The target is a rhodanese domain-containing protein from Halovivax.

Target sequence: MNRRAYLAATGVTTVSVFLGGCLSDDEDRPPHPGTTLDDPSEYDVSPTGGYNVPLAPVTDVYGSYLDDDLLVLDARSEAAYSRSRVEEAKLSPAGAPDFDHPTADVATDRRIVTYCGCPHHLSTARAAELYDEGFETVYAIDEGFGGWTDNGYPTAGSGTAKPVSYVVEGNTDAADAGEQVWLREPETRQQYVARIKSNGTWAMHFEFVEVDDDTLAVLELPNGTIERTLGDLSSETVRL

Starting minibinder: HEYTYQDLEDIAQDMPPELARQLRYFYREIKRENGAAAARRFLRAFDALDPEDRRELLRELRENYDGKWYLQ

In silico complex, binder last:
């Protein structure tokens, strides 16, 4: 009864639930999904760093991954990359200009897909950096790495470090809306980024490895930098 | 007023990653099957829910979504 009444307001029975790769145990890879990447103009965009970054559905990305010479970049940290990543992806962390990025000798007409965790904050930041360098076609995976793994698409990695989850929230001047807030752990080179909303608020939901509540982190805001432990940052709303 | 993809980003940013991923999935599927206007109406309805009702709606969608989203 409640289930049927609820569905009448939102829809009927579902067939296509995106709950990961529910494929047979006898198969190594999900089959080609029957779709591929479209022209960037066909997708919703994330306005990031002065660029409109196209957000491609993970199924379109996977279709092109199987068909094309697609360069896939992991915009997360080395720790996240080592633990689990898209098979054959190359590490290219967002917000790391001193990193030896694998794109240095890549032709700017190469199609690139970036991805990160949840949802695509780091990947859109990395894509904007690539557009700024003159790359012509860069997508971010809309559903992030979680979408890739939920579909059972191929992964690599063997890291066993246990992640620790944090929520860091802040209230910043609304005049800074659209700008980014970065949280960095410099010893492990782990970072996260959030967008300041129109009302000045922002939130980060992230997982780091090899950290605890006493680990110092650097929070970079448009008008200043704060150094605090992860425990302190997560215990109260950050204000400037 | 008229919800955009940026509103999806803002809503998802405030959610635990697993739930944010589910929201994005259903937004995309509703848009693909029913068009952009239906996806915006879904997002408006979702935004009006408190966290518990958000989790419940996503659970119901995981169990019962059939590619249609009927709006009021």
């Amino acid at each position: 009864m409640n289930r049927r009444a609820y569905l009448a307001a939102t829809g009927v029975t579902t067939v296509s639930v995106f709950l990961g790769g529910c494929l047979s145990d006898d198969e190594d890879r999900p089959p080609h999904p029957g779709t591929t990447l479209d022209d960037p103009s066909e997708y919703d965009v994330s306005p990031t760093g002065g660029y409109n970054v196209p957000l491609a559905p993970v199924t379109d990305v996977y279709g092109s991954y199987l068909d094309d010479d697609l360069l896939v970049l992991d915009a997360r940290s080395e720790a996240a990359y080592s633990r689990s990543r898209v098979e054959e992806a190359k590490l290219s962390p967002a917000g790391a200009p001193d990193f030896d990025h694998p794109t240095a000798d890549v032709a700017t007409d190469r199609r690139i897909v970036t991805y990160c965790g949840c949802p695509h904050h780091l990947s859109t930041a990395r894509a904007a950096e690539l557009y700024d360098e003159g790359f012509e076609t860069v997508y971010a995976i809309d559903e992030g790495f979680g979408g890739w793994t939920d579909n059972g698409y191929p992964t690599a990695g063997s890291g066993t470090a246990k992640p620790v989850s944090y929520v860091v929230e802040g209230n910043t001047d609304a005049a800074d809306a659209g700008e980014q807030v970065w949280l960095r752990e410099p010893e492990t080179r782990q970072q996260y980024v959030a967008r300041i909303k129109s009302n000045g608020t922002w939130a980060m939901h992230f997982e780091f490895v090899e950290v605890d509540d006493d680990t110092l982190a650097v929070l970079e805001l448009p008008n200043g930098t704060i150094e605090r432990t992860l425990g302190d940052l997560s215990s109260e709303t950050v204000r400037l | 007023h008229e919800y955009t993809y940026q509103d999806l980003e803002d809503i998802a940013q405030d959610m635990p990653p697993e739930l944010a991923r589910q929201l994005r999935y259903f937004y995309r599927e509703i848009k693909r099957e029913n068009g952009a206007a239906a996806a915006r109406r879904f997002l408006r309805a979702f935004d009006a829910l408190d966290p518990e009702d958000r989790r419940e709606l996503l659970r119901e969608l995981r169990e019962n979504y059939d590619g249609k989203w009927y709006l009021q």

All structures and binding effects described here were predicted by computation, and none was measured.

## Round 1

Changing the binder's phenylalanine 26 to tryptophan, arginine 28 to alanine, asparagine 64 to serine and tyrosine 65 to leucine was predicted to destabilize the complex. No reliable pose emerged. Of these, only Arg28 had made substantial contacts, lying against target Pro57 and pairing with Asp142, so its loss was the likeliest cause.

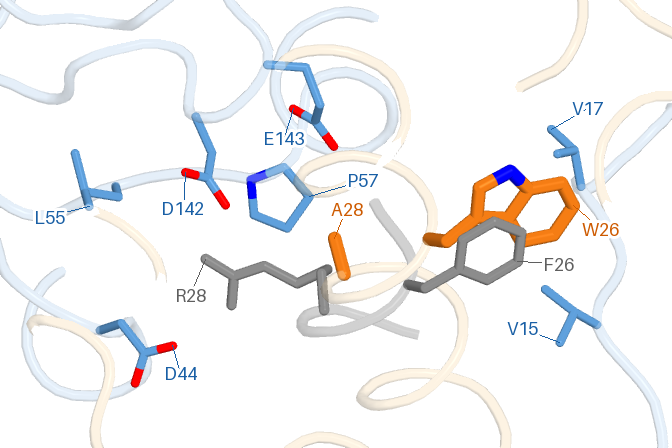
Binder substitutions Arg28 to alanine and Phe26 to tryptophan near target Val15, Pro57 and Asp142, with old side chains gray, new ones orange and target residues blue. The close-ups each come from a single predicted structure, whose polar contacts are dashed; the text goes by what most predictions agree on, which may be fewer bonds.

## Round 2

With arginine 28 to glutamate, glutamate 56 to leucine, glutamate 63 to methionine and asparagine 64 to glutamate, predicted affinity was lower than for the starting design, still the reference. The placement was uncertain, but a carboxylate at 28 would presumably repel target Asp142.

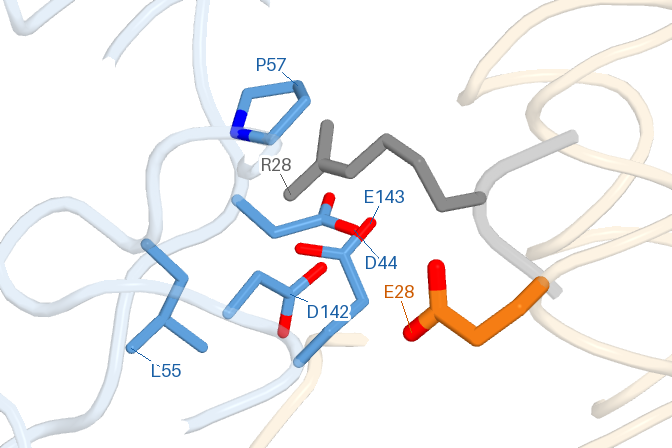
Arg28 to glutamate, with target Pro57, Asp142 and Glu143.

## Round 3

Tyrosine 25 to tryptophan and leucine 57 to phenylalanine were predicted to be harmless, with no clear gain. The pose shifted, but neither position held a steady contact before or after. The reference stayed.

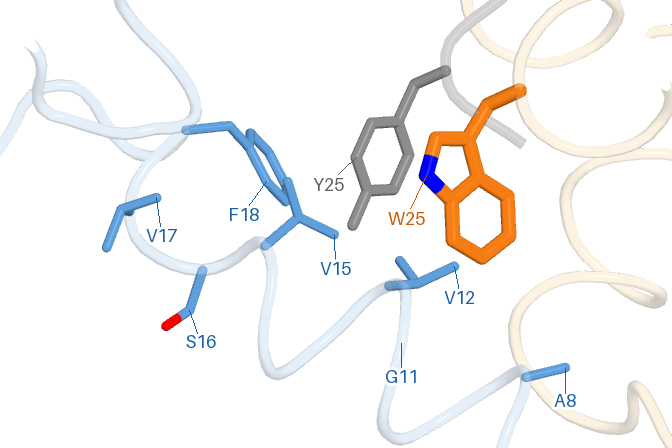
Tyr25 to tryptophan, with target Val12, Val15 and Val17.

## Round 4

Tyrosine 5 to histidine, glutamate 9 to lysine, aspartate 14 to glutamine and leucine 57 to methionine scored below the reference. No convincing pose formed. Binder Tyr5 had hydrogen-bonded to target Asp142 and Glu9 to His120, while Asp14 had paired with Lys197; losing any of these could have mattered.

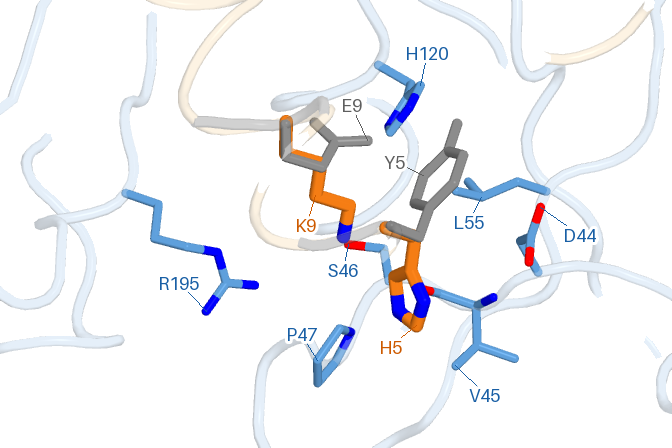
Tyr5 to histidine and Glu9 to lysine, overlaid on the earlier pose beside target Asp44, Leu55 and His120.

## Round 5

Glutamine 6 to tyrosine, aspartate 10 to asparagine, tyrosine 25 to phenylalanine and glutamate 63 to leucine were predicted to be harmful, leaving the docking unresolved. Binder Gln6 had rested on target Arg195 and Asp10 on Lys197. Removing a negative charge beside that lysine may have contributed.

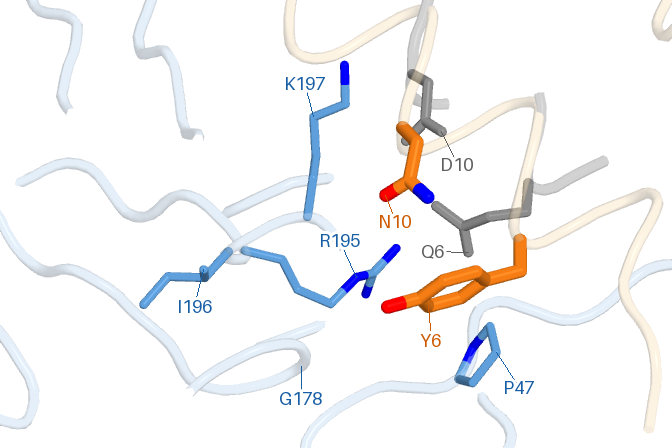
Gln6 to tyrosine and Asp10 to asparagine, with target Arg195 and Lys197.

## Round 6

Tyrosine 5 to arginine and arginine 21 to tryptophan were predicted to stabilize the complex, and both were carried into a new reference.

Where binder Tyr5 had leaned on target Asp44 and Leu55 and hydrogen-bonded to Asp142, arginine formed salt bridges with both aspartates. Trp21 spread across target Cys118, Glu143, Gly146, Gly147 and Asp150; glycines, lacking side chains, let a flat ring approach the backbone. Arg21's salt bridge to Asp150 was lost, but in the shifted pose binder Arg62 supplied one. Either substitution, or both, could have produced the gain.

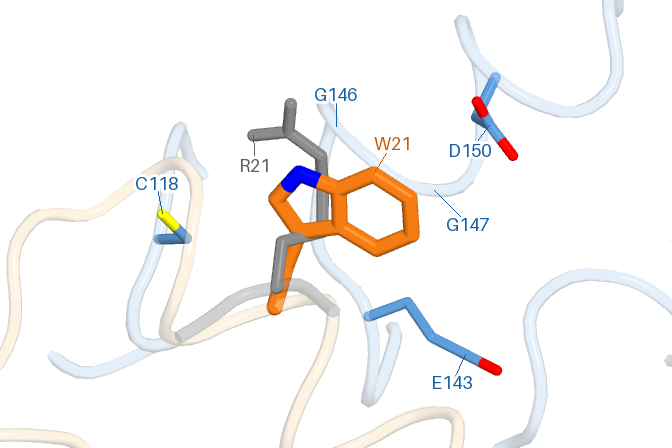
Arg21 to tryptophan, with target Cys118, Gly146, Gly147 and Asp150.

## Round 7

Predicted affinity was far lower after arginine 5 to glutamine, glutamate 9 to glutamine, arginine 28 to tyrosine and aspartate 66 to valine. The binder found no dependable position, probably because both arginines serving target Asp44, Asp142 and Glu143 were gone.

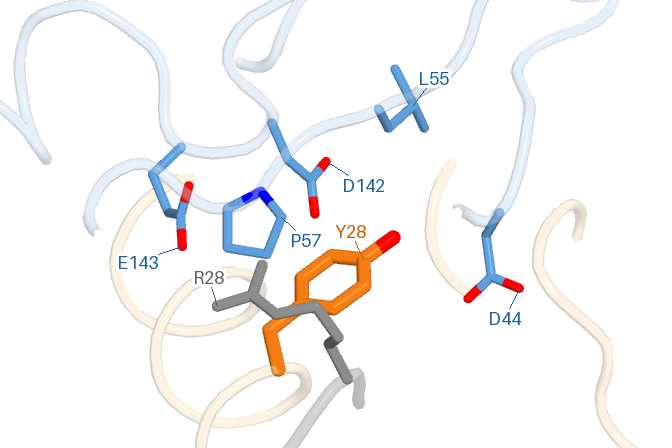
Arg28 to tyrosine, with target Pro57, Asp142 and Glu143.

## Round 8

Glutamate 18 to threonine with arginine 28 to glutamate scored far below the reference. No trustworthy pose remained. Binder Glu18 had made no lasting contact, which pointed to the charge reversal facing target Asp142 and Glu143.

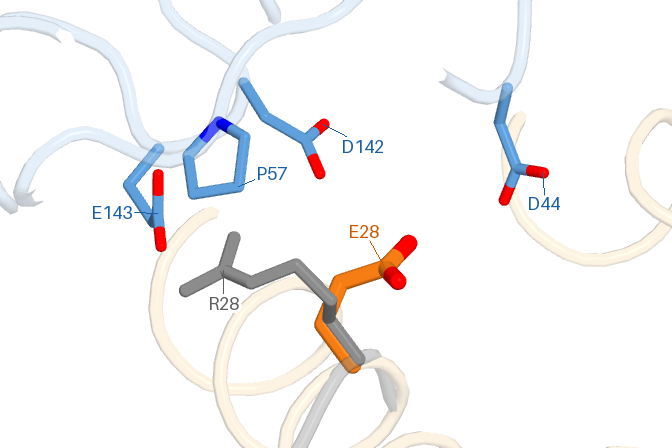
Arg28 to glutamate, overlaid on the earlier pose beside target Asp142 and Glu143.

## Round 9

Tyrosine 25 to tryptophan, glutamate 29 to serine, glutamate 33 to threonine and asparagine 64 to tryptophan were predicted to destabilize the complex severely. The pose became uncertain. Only Tyr25, now against target Glu143, had been engaged, and the contacts did not explain so large a loss.

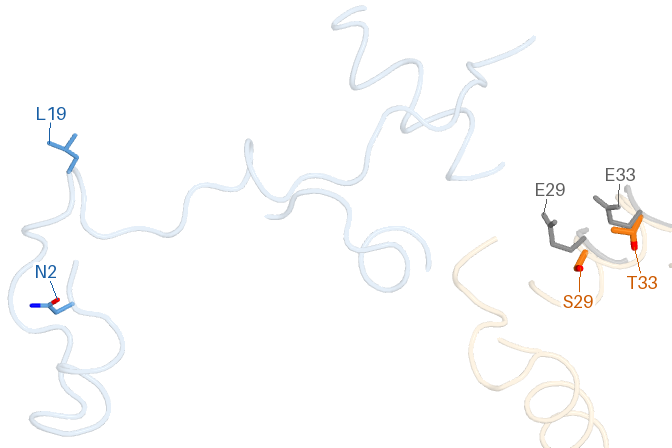
Glu33 to threonine and Glu29 to serine, with target Asn2 and Leu19.

## Round 10

Arginine 28 to methionine plus glutamate 33 to tryptophan gave much lower predicted affinity and no settled pose. Methionine could plausibly still cover target Pro57 but could not form salt bridges, suggesting that Arg28's charge mattered, although the tryptophan may have shared the blame.

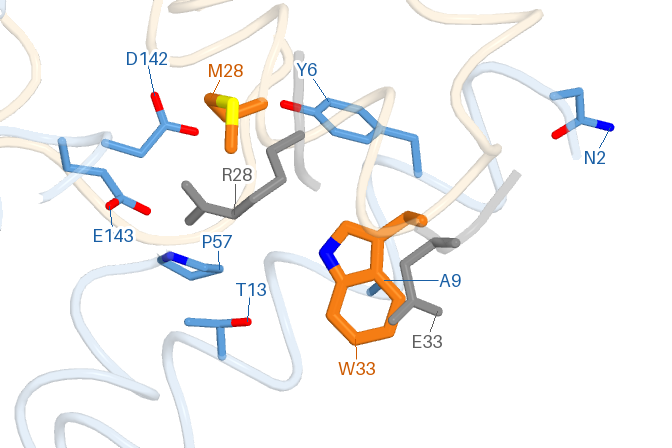
Arg28 to methionine and Glu33 to tryptophan, with target Tyr6, Pro57 and Asp142.

## Round 11

Glutamate 29 to isoleucine and leucine 61 to isoleucine scored below the reference. Both positions had been free of steady contacts. In a shifted pose, Ile29 met target Val15 and Ile61 grazed it, while binder Tyr25, Ile30 and Arg32 reached target Val17, Val12 and Ser16, respectively. These added contacts did not account for the decline.

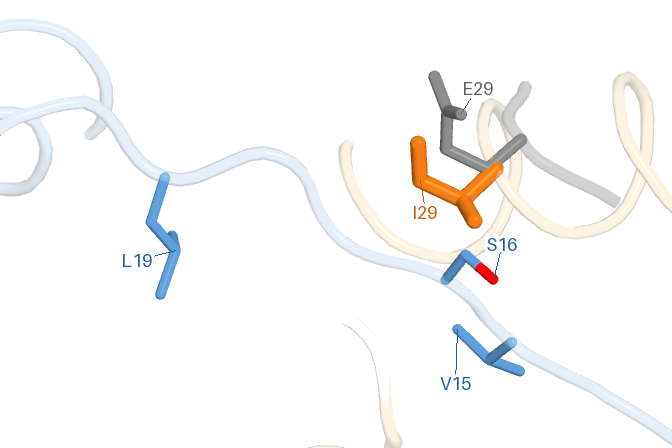
Glu29 to isoleucine, with target Val15, Ser16 and Leu19.

## Round 12

Arginine 24 to glycine and arginine 62 to tyrosine left predicted affinity about unchanged, and were not kept. Gly24 gave up contacts with target Pro119, His120 and Asp142, and Tyr62 traded the Asp150 salt bridge for glancing contacts near the target's N-terminus. As the pose moved, binder Arg5 gained a hydrogen bond to His120, perhaps compensating. Neither replaced arginine seemed indispensable.

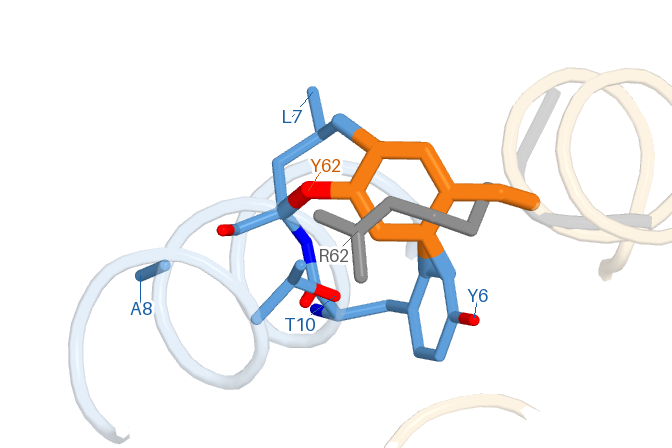
Arg62 to tyrosine, with the old binder overlaid on the new pose near target Tyr6, Leu7 and Ala8.

## Round 13

Glutamine 13 to leucine, proline 17 to tryptophan, arginine 28 to valine and aspartate 66 to asparagine were predicted to be very harmful, with no credible docking. Besides losing Arg28, the binder lost Gln13's hydrogen bonds to target His121 and the Arg195 backbone. Tryptophan may also have been too bulky where Pro17 had nestled against target Cys118 and His205.

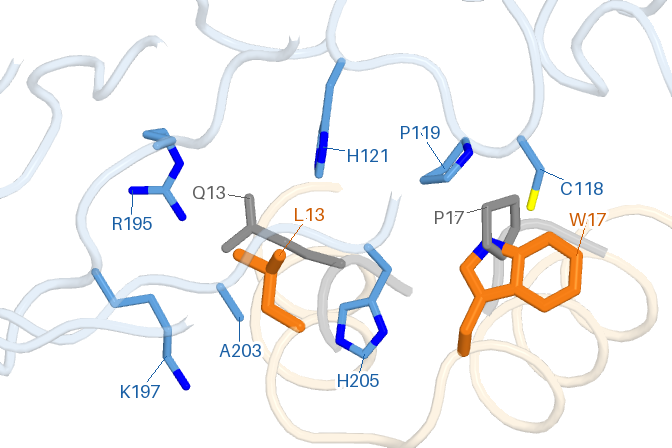
Gln13 to leucine and Pro17 to tryptophan, with target Cys118, His121, Arg195 and His205.

## Round 14

Glutamate 9 to alanine and lysine 68 to arginine scored far below the reference. The model could not place the binder reliably. Since Lys68 had made no steady contact, Glu9's hydrogen bond to target His120 was probably valuable, despite the like charge of nearby Asp142.

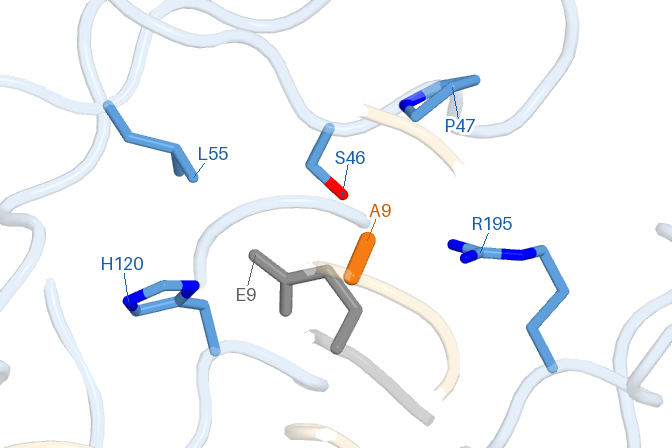
Glu9 to alanine, with target Leu55, His120 and Arg195.

## Round 15

For arginine 5 to serine with glutamate 60 to asparagine, predicted affinity was much lower. The pose was again indeterminate. Binder Glu60 had not been engaged, whereas a short, neutral serine could not replace Arg5's salt bridges to target Asp44 and Asp142.

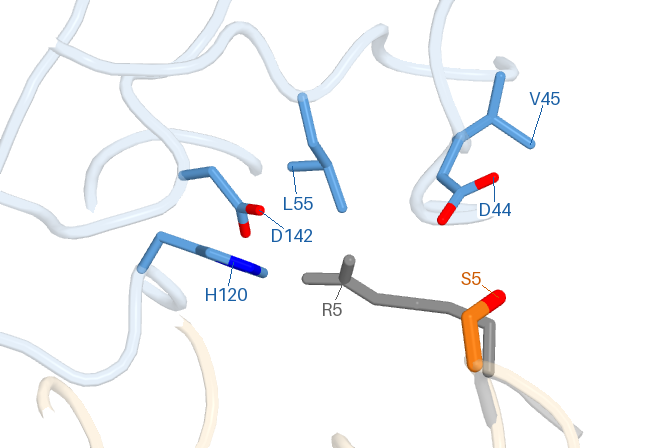
Arg5 to serine, overlaid on the earlier pose beside target Asp44 and Asp142.

## Round 16

Arginine 5 to lysine and glutamate 33 to phenylalanine were predicted to destabilize the complex greatly, and no firm pose survived. Lysine kept the charge but may have lacked the reach and broad guanidinium group to span both target aspartates. The aromatic at 33 was an alternative explanation.

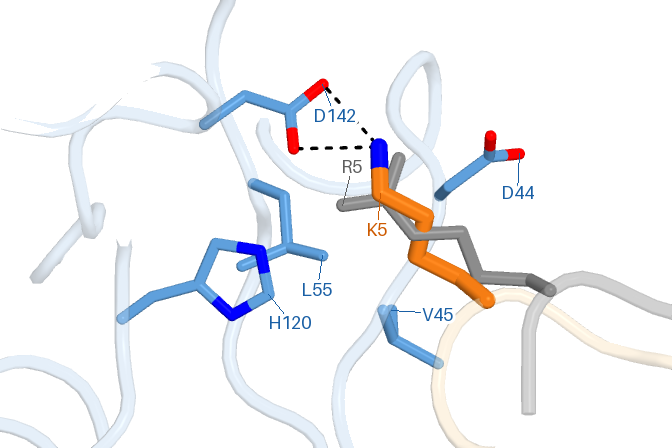
Arg5 to lysine, with target Asp44, His120 and Asp142.

## Round 17

Arginine 24 to isoleucine, glutamate 33 to glutamine, glutamate 63 to glutamine and lysine 68 to glutamate scored far above the reference, and all four were carried forward.

Ile24 surrendered arginine's hydrogen bond to target His120 and salt bridge to Asp142 but stayed against Pro119 and Asp142. A compact hydrophobe suits a proline ring, and binder Arg5 and Arg28 already balanced that aspartate. Unlike the glutamate before it, Gln33 engaged target Val15 and Ser16, hydrogen-bonding to the serine's backbone. Positions 63 and 68 stayed off the interface. With the pose shift, binder Trp21 exchanged target Cys118 for Pro119, and Gln13 lost its hydrogen bond to His121. Positions 24 and 33 were the likely contributors, though neither was tested alone.

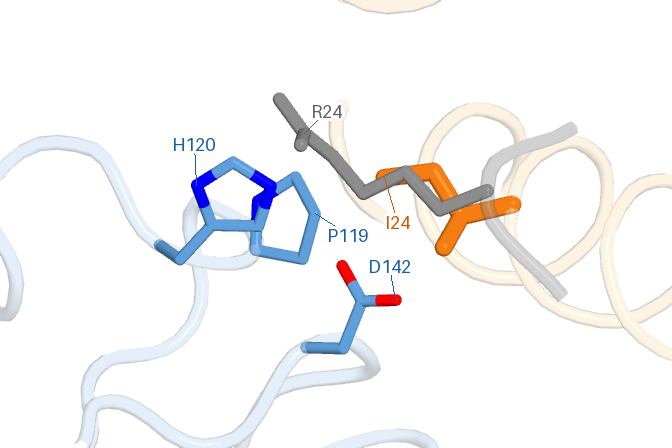
Arg24 to isoleucine, with target Pro119, His120 and Asp142.

## Round 18

Glutamine 13 to tyrosine, glutamine 33 to asparagine, aspartate 53 to phenylalanine and asparagine 64 to glutamate gave far lower predicted affinity. The pose shifted. Tyr13 still touched target His121 and hydrogen-bonded to Arg195, but lost Ala194, and the shorter Asn33 no longer reached Val15 or Ser16. Either loss could have mattered; positions 53 and 64 only exchanged marginal contacts.

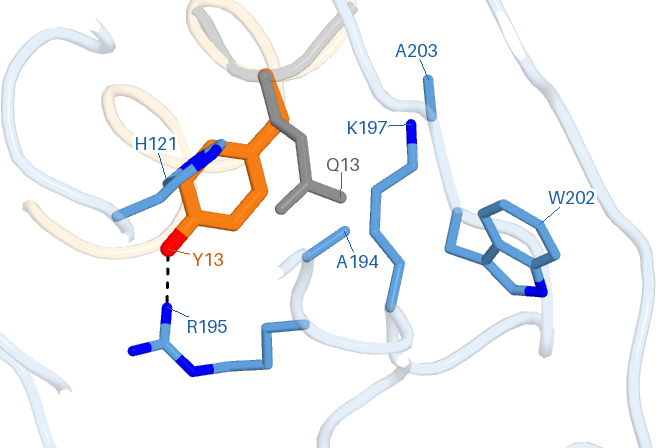
Gln13 to tyrosine, with target His121, Ala194 and Arg195.

## What the target wants

The round 17 design was the best overall, scoring far above the start with a confidently modelled interface.

Final sequence: HEYTRQDLEDIAQDMPPELAWQLIYFYREIKRQNGAAAARRFLRAFDALDPEDRRELLRELRQNYDGEWYLQ

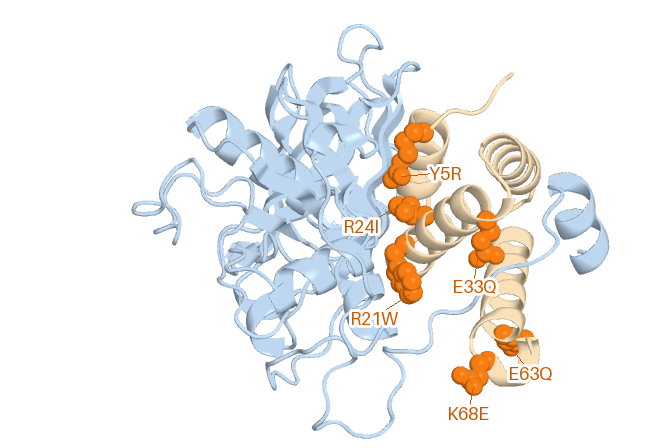
The final complex, with the target pale blue, the binder pale orange and side chains that differ from the start as orange spheres.

The predictions favored arginines at binder positions 5 and 28 facing the target's acidic Asp44, Asp142 and Glu143, supported by Lys31. Beside them, they favored a broad aromatic, Trp21, over target Gly146 and Gly147, and a compact hydrophobe, Ile24, on Pro119.

The binder's first helix offered polar partners: Glu9 for target His120, Gln13 for the Arg195 backbone, and Asp10 and Asp14 for Lys197. Just beyond it, binder Pro17 fitted against target Cys118 and His205. Along the target's N-terminal stretch, binder Gln33 reached the Ser16 backbone, while Ile30, Phe42, Leu49 and Leu57 covered target Val12, Thr10 and Tyr6.

The predictions argued against replacing binder Arg28, Arg5, Glu9 or Gln13, and against shorter or aromatic side chains at 33, although each such substitution came with others. Extra hydrophobic contact around target Val15 did not by itself ensure higher predicted affinity.